The target is a DUF211 domain-containing protein from Gammaproteobacteria.

Target sequence: MTHIKRLLLDILKPHHPDVIDFSKALARTGNCQVRLTVAEIDARTETLQVEIKGDSIDYEQIQAAIAEMGASIHSIDVVEVEHNAADRD

Starting binder sequence: ESAAARAARLFERLKRRARRRARRDPELGRPLTAEELRFYIERAARIAARYPGSRAILYLARPNANLFEIDDRLYLIDRDGTITELPPDD

Computed backbone of the complex, before any changes:
Amino acid sequence: MTHIKRLLLDILKPHHPDVIDFSKALARTGNCQVRLTVAEIDARTETLQVEIKGDSIDYEQIQAAIAEMGASIHSIDVVEVEHNAADRD
Amino acid sequence: ESAAARAARLFERLKRRARRRARRDPELGRPLTAEELRFYIERAARIAARYPGSRAILYLARPNANLFEIDDRLYLIDRDGTITELPPDD
Repeated sequence: MTHIKRLLLDILKPHHPDVIDFSKALARTGNCQVRLTVAEIDARTETLQVEIKGDSIDYEQIQAAIAEMGASIHSIDVVEVEHNAADRD
Repeated sequence: ESAAARAARLFERLKRRARRRARRDPELGRPLTAEELRFYIERAARIAARYPGSRAILYLARPNANLFEIDDRLYLIDRDGTITELPPDD
């Protein structure tokens, strides 16, 4: 069974919600840990690098929450996965 | 030098190249659609599943995943999905 353990995303967000509320919403929705770095702030948007960690991340829930808040994903830099083989043990 | 450090260095070079291309081609600079996100993440998961019992880190660059790391070995994946193991540093 394959579990997504970490995602590193480049996200473009409108100024609202602010980064704290944005991070809280993602962490709550995905039952995950969120680390966010603001790379650039424009007149209308903010460019973020968002690291999401969890035991089994549901990327569809994460994507849906991001879109619901008016943000967009421009790049996936890292996908970290773990695969448990029933036959290994 | 560790495979993880080598992969990160290679990925940063690929990201710089991709950013230069995106300046010239708006199609490469646009947001990912939900369908593209699913494609890249599920492709990464399928590649990792081919190596059971290991933890895989896939370094993705649009439009395709270019590098992945399994148990200190590095692999390249081309646009057609062909996987080539990179030799060690000898």

All structures and binding outcomes here are computed predictions, not measurements.

Problem: Rate p.Pro31Thr + p.Arg38Val as positive, negative or null for affinity, with the starting binder as the reference.

Solution: Strongly negative, by prediction. In the reference, the binder's loop residue Pro31 rests against target Ser72 and His74, while its Arg38, in helix 2, meets target Tyr59 and forms a salt bridge with Glu60. The variant cannot be placed reliably on the target, so its contacts are unknown and neither change can be singled out.

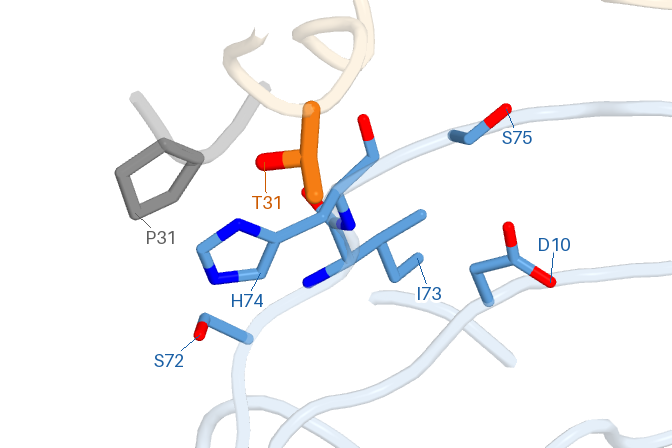
The p.Pro31Thr change is overlaid on the reference pose near target Ser72 and His74, with the old side chain gray, the new one orange and target residues blue. Throughout, dashed lines are the polar contacts of just the one model drawn; the text counts only contacts that most of the models share.

Problem: Does p.Phe11Val + p.Ala56Pro + p.Leu60Phe compromise binding relative to the reference?

Solution: Yes, predicted binding suffers greatly. Binder strand 1 pairs with a target strand through backbone hydrogen bonds, including Ala56 to target Val81 and Leu60 to target Asp77. Both links disappear, as does the helix 1 contact from Phe11 to target Asp77. Proline has no amide hydrogen to donate, which may undermine the pairing.

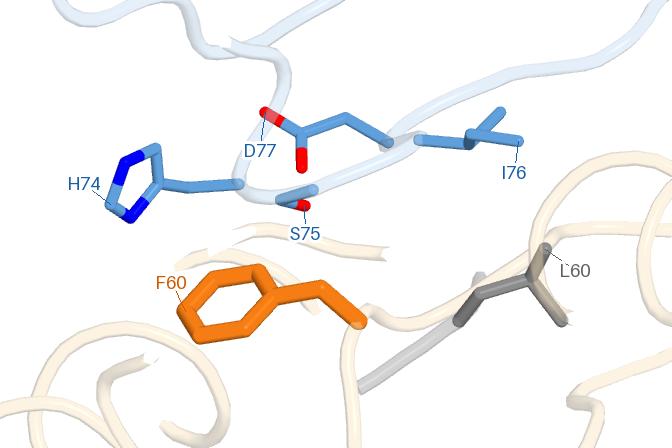
The p.Leu60Phe change appears near target Ile76 and Asp77, with the reference overlaid on the new pose.

Problem: Say whether p.Arg38Leu + p.Tyr40Leu raises binding.

Solution: It doesn't; it lowers computed binding. Binder Arg38 gives up target Tyr59 and Glu60, and binder Tyr40 gives up target Ile76. Neither leucine finds a lasting partner, perhaps because it lacks the reach of the helix 2 residue it replaces.

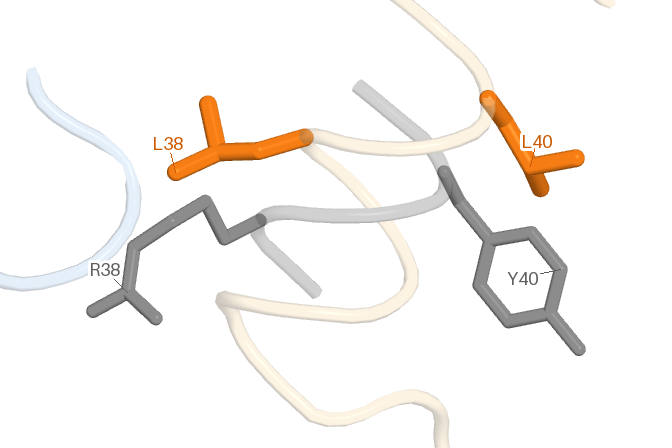
The p.Arg38Leu + p.Tyr40Leu changes are shown with the reference overlaid on the new pose.

Problem: Does p.Ala49Arg + p.Ser54Ala disrupt the binder's association with the target?

Solution: No, modelled association is about the same, and the reference stays. Arg49, in binder helix 2, lies against target His83 as alanine did. In the following loop, Ala54 loses serine's backbone hydrogen bond to that histidine, with no evident net cost to the pair.

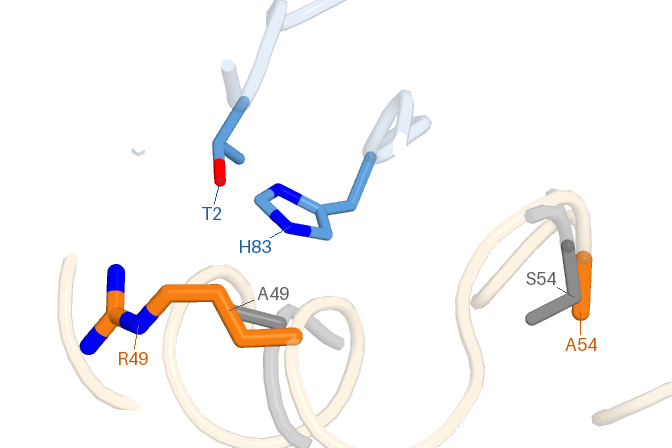
The p.Ala49Arg + p.Ser54Ala changes appear with target Thr2 and His83.

Problem: True or false: relative to the reference, p.Ala49Glu + p.Ala56Pro would favor binding.

Solution: False; it is expected to disfavor binding. Binder Glu49 keeps target His83 and adds a hydrogen bond to target Thr2, but Pro56 loses the backbone bond to target Val81. The interrupted pairing probably outweighs the gains, which include a backbone bond from binder Tyr59 to target Asp77.

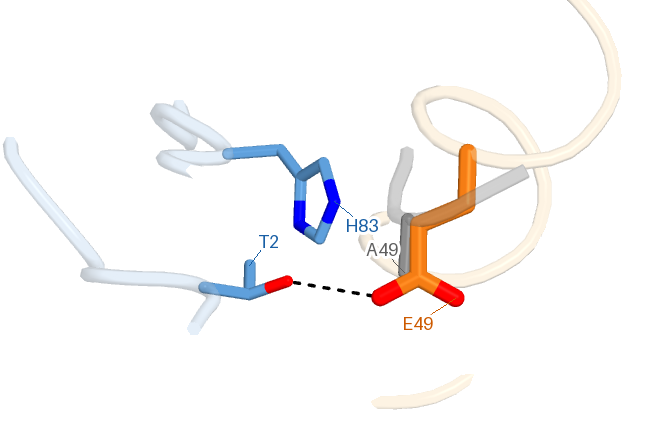
The p.Ala49Glu change appears with target Thr2 and His83.

Problem: Rate p.Ala49Thr + p.Ala56Phe + p.Leu60Met as positive, negative or null for affinity.

Solution: Negative, the prediction says. Binder Thr49 also hydrogen-bonds to target Thr2. However, Phe56 trades the backbone bond with target Val81 for contact with Val79, and Met60 loses leucine's hold on target Ile76 and Asp77. A bulky ring at binder position 56 may push the strand out of alignment.

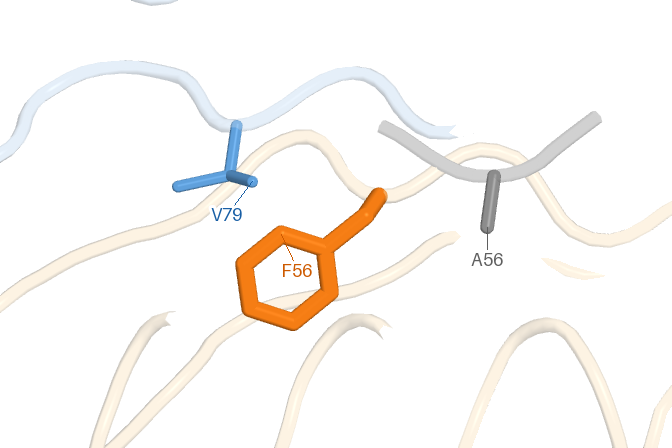
The p.Ala56Phe change appears beside target Val79, with the reference overlaid on the new pose.

Problem: Does p.Ala56Pro + p.Leu60Phe compromise binding relative to the reference?

Solution: Yes, it compromises predicted binding. Binder Pro56 touches target Val79 and Phe60 only grazes target Ile76, with both backbone links gone. The drop is smaller than when p.Phe11Val accompanies these changes, suggesting that binder Phe11 contributes.

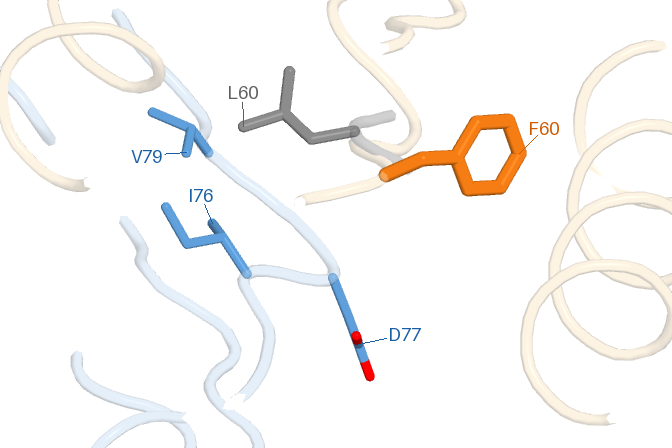
The p.Leu60Phe change appears with target Ile76, Asp77 and Val79.

Problem: Say whether p.Leu58Phe + p.Leu60Met + p.Asp90Gln raises binding.

Solution: It does in the model, and this variant becomes the reference. Both strand 1 positions keep their backbone bonds, while Phe58 adds contact with target Val81 and Met60 reaches target Val79 as well as Ile76. Covering more of these nonpolar side chains plausibly explains the gain, despite a lost salt bridge from binder Lys15 to target Asp10. The binder's terminal residue 90 has no stable target contact before or after.

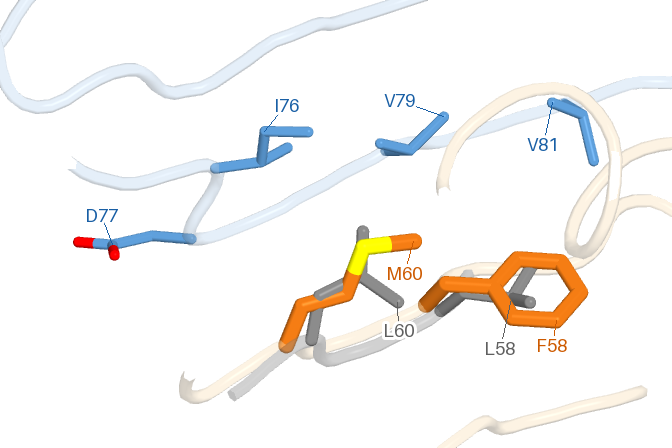
The p.Leu58Phe + p.Leu60Met changes appear with target Ile76, Asp77, Val79 and Val81.

Problem: Does p.Arg19Ile + p.Ala34Leu + p.Tyr40Phe disrupt association with the target?

Solution: Yes, predicted association is severely disrupted. In the reference's helices, Arg19 brushes target Asp10, Ala34 brushes target Gln63, and Tyr40 leans on target Ile76. All three changes increase hydrophobicity, two of them beside polar target residues, but no dependable bound structure emerges to explain the loss.

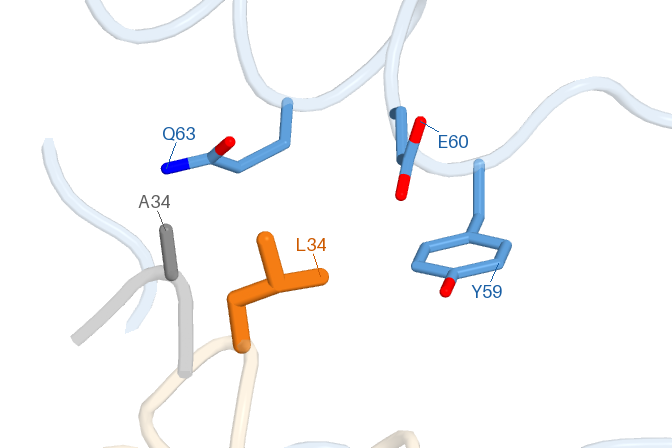
The p.Ala34Leu change is overlaid on the reference pose near target Tyr59, Glu60 and Gln63.

Problem: True or false: p.Ala56Pro + p.Met60Phe would favor binding over the reference.

Solution: False; computed binding falls sharply. The binder's backbone bonds to target Val81 and Asp77 vanish, and binder Arg55 loses its salt bridge to target Glu80. Proline again seems to loosen the strand well beyond its own position.

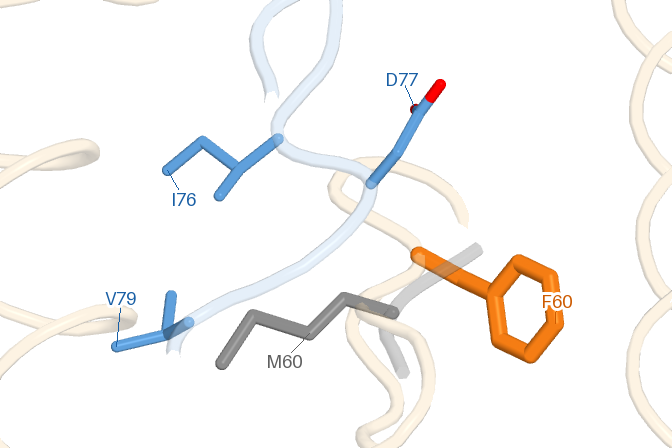
The p.Met60Phe change appears with target Ile76, Asp77 and Val79.

Problem: Rate p.Phe58Leu + p.Met60Phe as positive, negative or null for affinity.

Solution: Null, most likely, so the prediction leaves the reference in place. Binder Leu58 loses the ring's contact with target Val81, while Phe60 covers target Val79 and binder Lys15 regains target Asp10. Both changed positions keep their backbone bonds. Phe60 thus fits when Ala56 is present, which points to proline as the trouble in the earlier combinations.

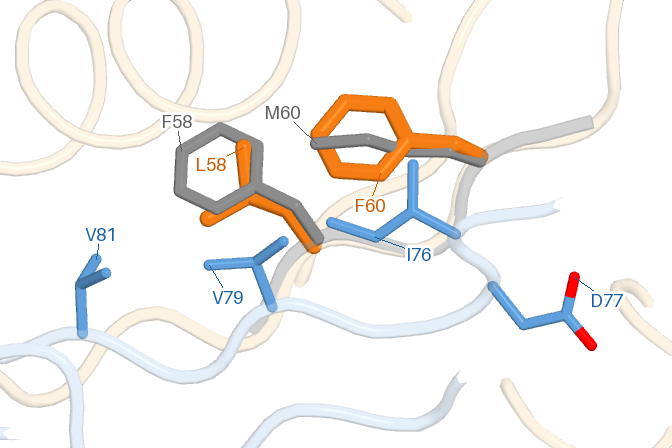
The p.Phe58Leu + p.Met60Phe changes appear with target Ile76, Asp77, Val79 and Val81.

Problem: Does p.Ser54Ala + p.Ile70Val compromise binding relative to the reference?

Solution: No, it is a predicted improvement, and both changes carry forward. With either side chain, binder loop position 54 only skims target Val81, Glu82 and His83, and position 70, in binder strand 2, has no lasting target contact. The contacts do not explain this gain.

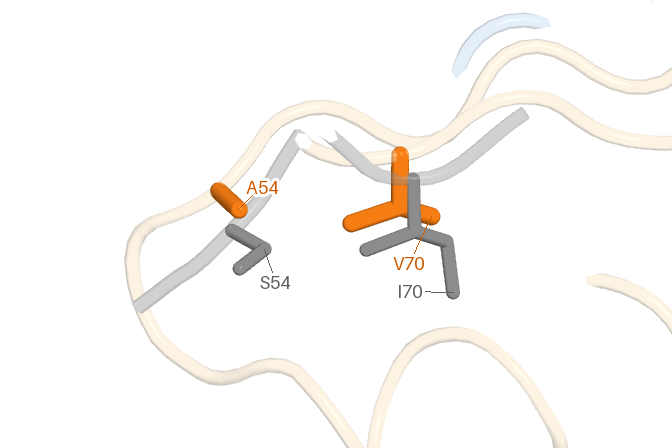
The p.Ser54Ala + p.Ile70Val changes are shown with no target residue close enough to draw.

Problem: Say whether p.Ala56Pro + p.Phe58Leu raises binding.

Solution: It doesn't; it greatly lowers modelled binding. The binder shifts, and the changed positions lose their backbone bonds to target Val81 and Val79, along with the ring's packing on both. The bond from binder Gly53 to target His83 also goes, consistent with proline unzipping this end of the pairing.

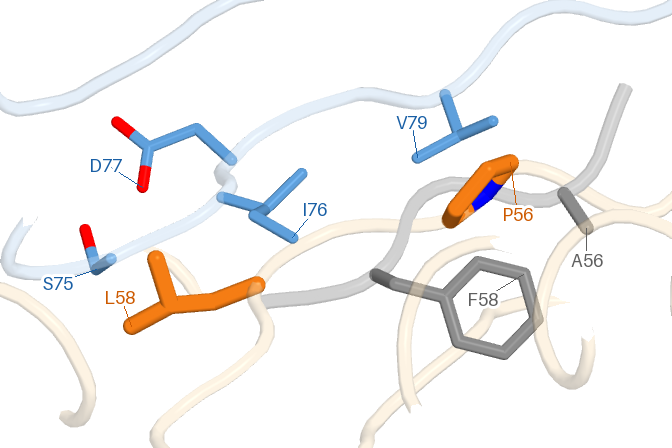
The p.Ala56Pro + p.Phe58Leu changes appear near target Ser75, Ile76, Asp77 and Val79, with the reference overlaid on the new pose.

Problem: Does p.Arg20Glu + p.Met60Phe disrupt association with the target?

Solution: No, association is predicted to improve, making this the reference. Like methionine, binder Phe60 covers target Ile76 and Val79 and bonds to the Asp77 backbone. Binder Ile41 gains contact with the same nonpolar pair, and Arg55 gains a salt bridge to target Glu82. The ring may consolidate the hydrophobic cluster, although its effect cannot be separated from the charge reversal in helix 1, where neither Arg20 nor Glu20 steadily touches the target.

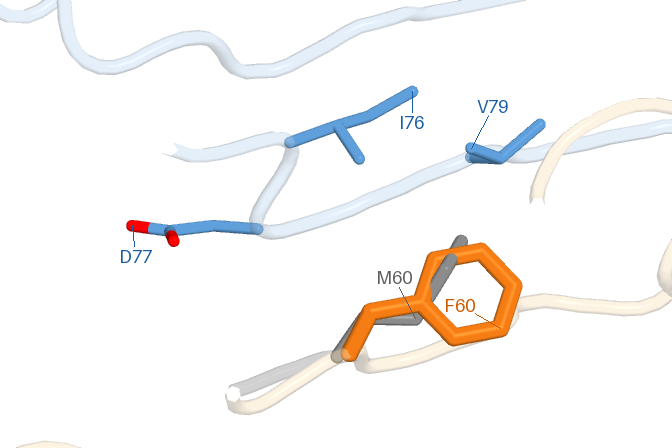
The p.Met60Phe change appears beside target Ile76, Asp77 and Val79.

Problem: True or false: relative to the reference, p.Glu12Arg + p.Thr33Asp would favor binding.

Solution: True, as computed, and both changes join the reference. Binder position 12, in helix 1, has no persistent target partner, and loop position 33 only grazes target Gln63, before and after. Longer-range electrostatics or helix stabilization could contribute, but the contacts offer no explanation.

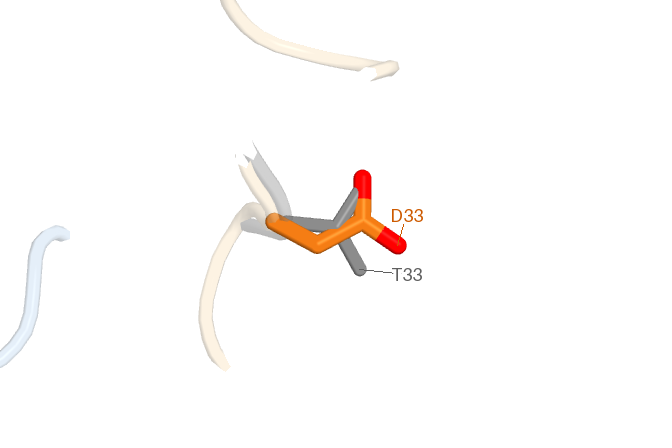
The p.Thr33Asp change is shown with no target residue close enough to draw.

Problem: Rate p.Phe11Asn + p.Phe60Val as positive, negative or null for affinity.

Solution: Negative, by a large predicted margin. Binder Asn11 loses the ring's contact with target Asp77. Binder Val60 keeps its backbone bond and touches target Ile76, but no longer reaches Val79. Salt bridges from binder Arg19 to target Asp10 and from Arg55 to target Glu82 also break. Removing both rings probably leaves the interface underfilled.

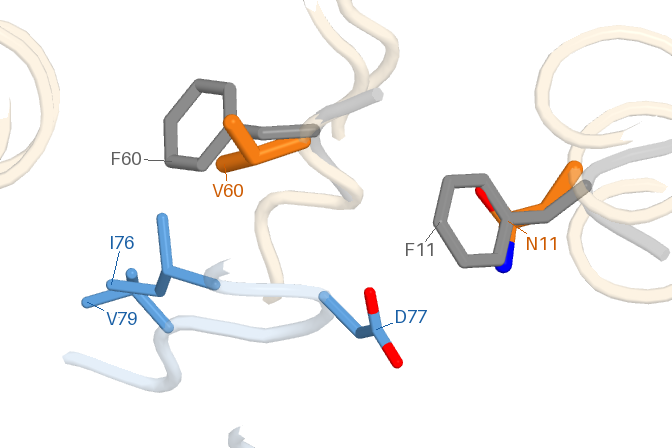
The p.Phe11Asn + p.Phe60Val changes appear with target Ile76, Asp77 and Val79.

Problem: Does p.Ala34Ile + p.Ala49Ile compromise binding relative to the reference?

Solution: Yes, weaker binding is expected. In binder helix 2, Ile34 gains packing against target Glu60 and Gln63, and Ile49 still meets target His83. Yet binder Gly53 loses its backbone bond to that histidine. The added bulk may unsettle the loop at a cost that the new contacts cannot repay.

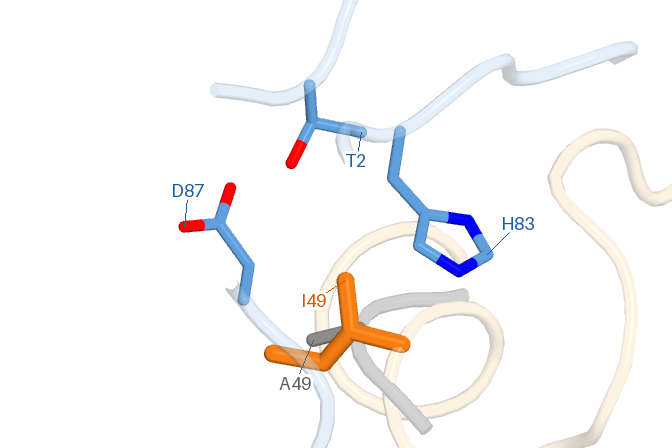
The p.Ala49Ile change appears with target Thr2, His83 and Asp87.

Problem: Say whether p.Leu32Phe + p.Phe58Leu raises binding.

Solution: It doesn't; predicted binding drops steeply. In the binder's loop, Phe32 keeps leucine's backbone bond to target Ile73 and its contacts from His74 to Ile76. However, binder Tyr40 and Ile41 both lose target Ile76, and Leu58 loses target Val81. The new ring may crowd helix 2 away while the strand's packing thins.

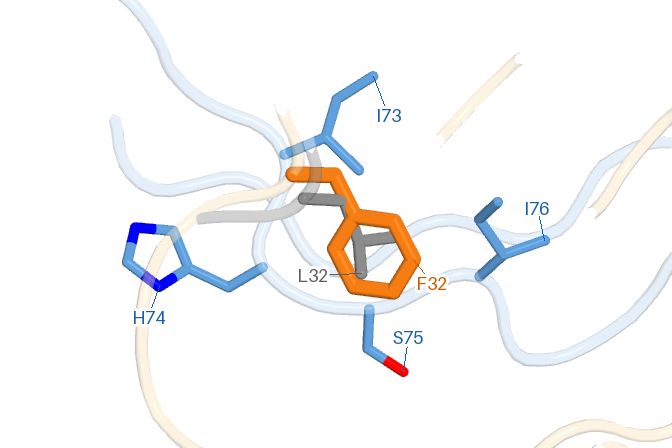
The p.Leu32Phe change appears with target Ile73, His74, Ser75 and Ile76.

Problem: Does p.Ile41Arg + p.Ala45Gly disrupt association with the target?

Solution: Yes, modelled association is badly disrupted. Binder Ile41, in helix 2, sits among target Ile4, Tyr59, Ile76 and Val79. Arginine keeps only the tyrosine and adds a salt bridge to target Glu60, apparently a poor exchange for that nonpolar packing. Binder Gly45 loses alanine's contact with target Thr2 and may also weaken the helix.

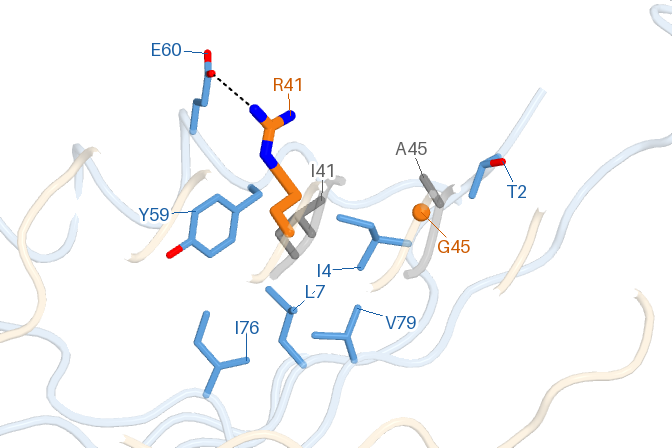
The p.Ile41Arg + p.Ala45Gly changes appear with target Thr2, Ile4, Tyr59, Glu60, Ile76 and Val79.

The best design carries p.Glu12Arg + p.Arg20Glu + p.Thr33Asp + p.Ser54Ala + p.Leu58Phe + p.Leu60Phe + p.Ile70Val + p.Asp90Gln. It is predicted to bind far better than the starting binder, with a confidently modelled interface.

Final binder sequence: ESAAARAARLFRRLKRRARERARRDPELGRPLDAEELRFYIERAARIAARYPGARAIFYFARPNANLFEVDDRLYLIDRDGTITELPPDQ

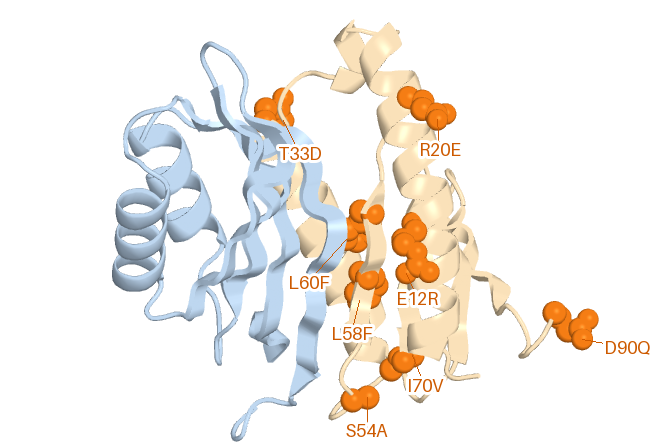
The final complex shows the target in pale blue and the binder in pale orange, with side chains that differ from the start as orange spheres.

The predictions favor, above all, a binder strand that keeps its backbone pairing: Ala56 with target Val81, Phe58 with target Val79 and Phe60 with target Asp77. Further backbone bonds flank it, from binder Leu32 to target Ile73 and from Gly53 to target His83. Small alanine suits binder position 56, while large nonpolar side chains suit 58 and 60, where they cover the target's valines. Phenylalanine serves at both, and methionine also fits at 60.

Around the strand, the predictions favor keeping binder Ile41 in the target's hydrophobic patch, Leu32 and Tyr40 against target Ile76, and the Phe11 ring against target Asp77. Positive side chains complement the target's acidic ones, with binder Lys15 and Arg19 at target Asp10, and Arg55 at target Glu80 and Glu82.

They disfavor every variant with proline or phenylalanine at binder position 56. Also disfavored are variants that put a charge at 41, shrink 11 and 60 together, replace Arg38 with a nonpolar residue, or add bulk at 32 or 34. Because these changes come in combinations, each single-position preference remains an inference.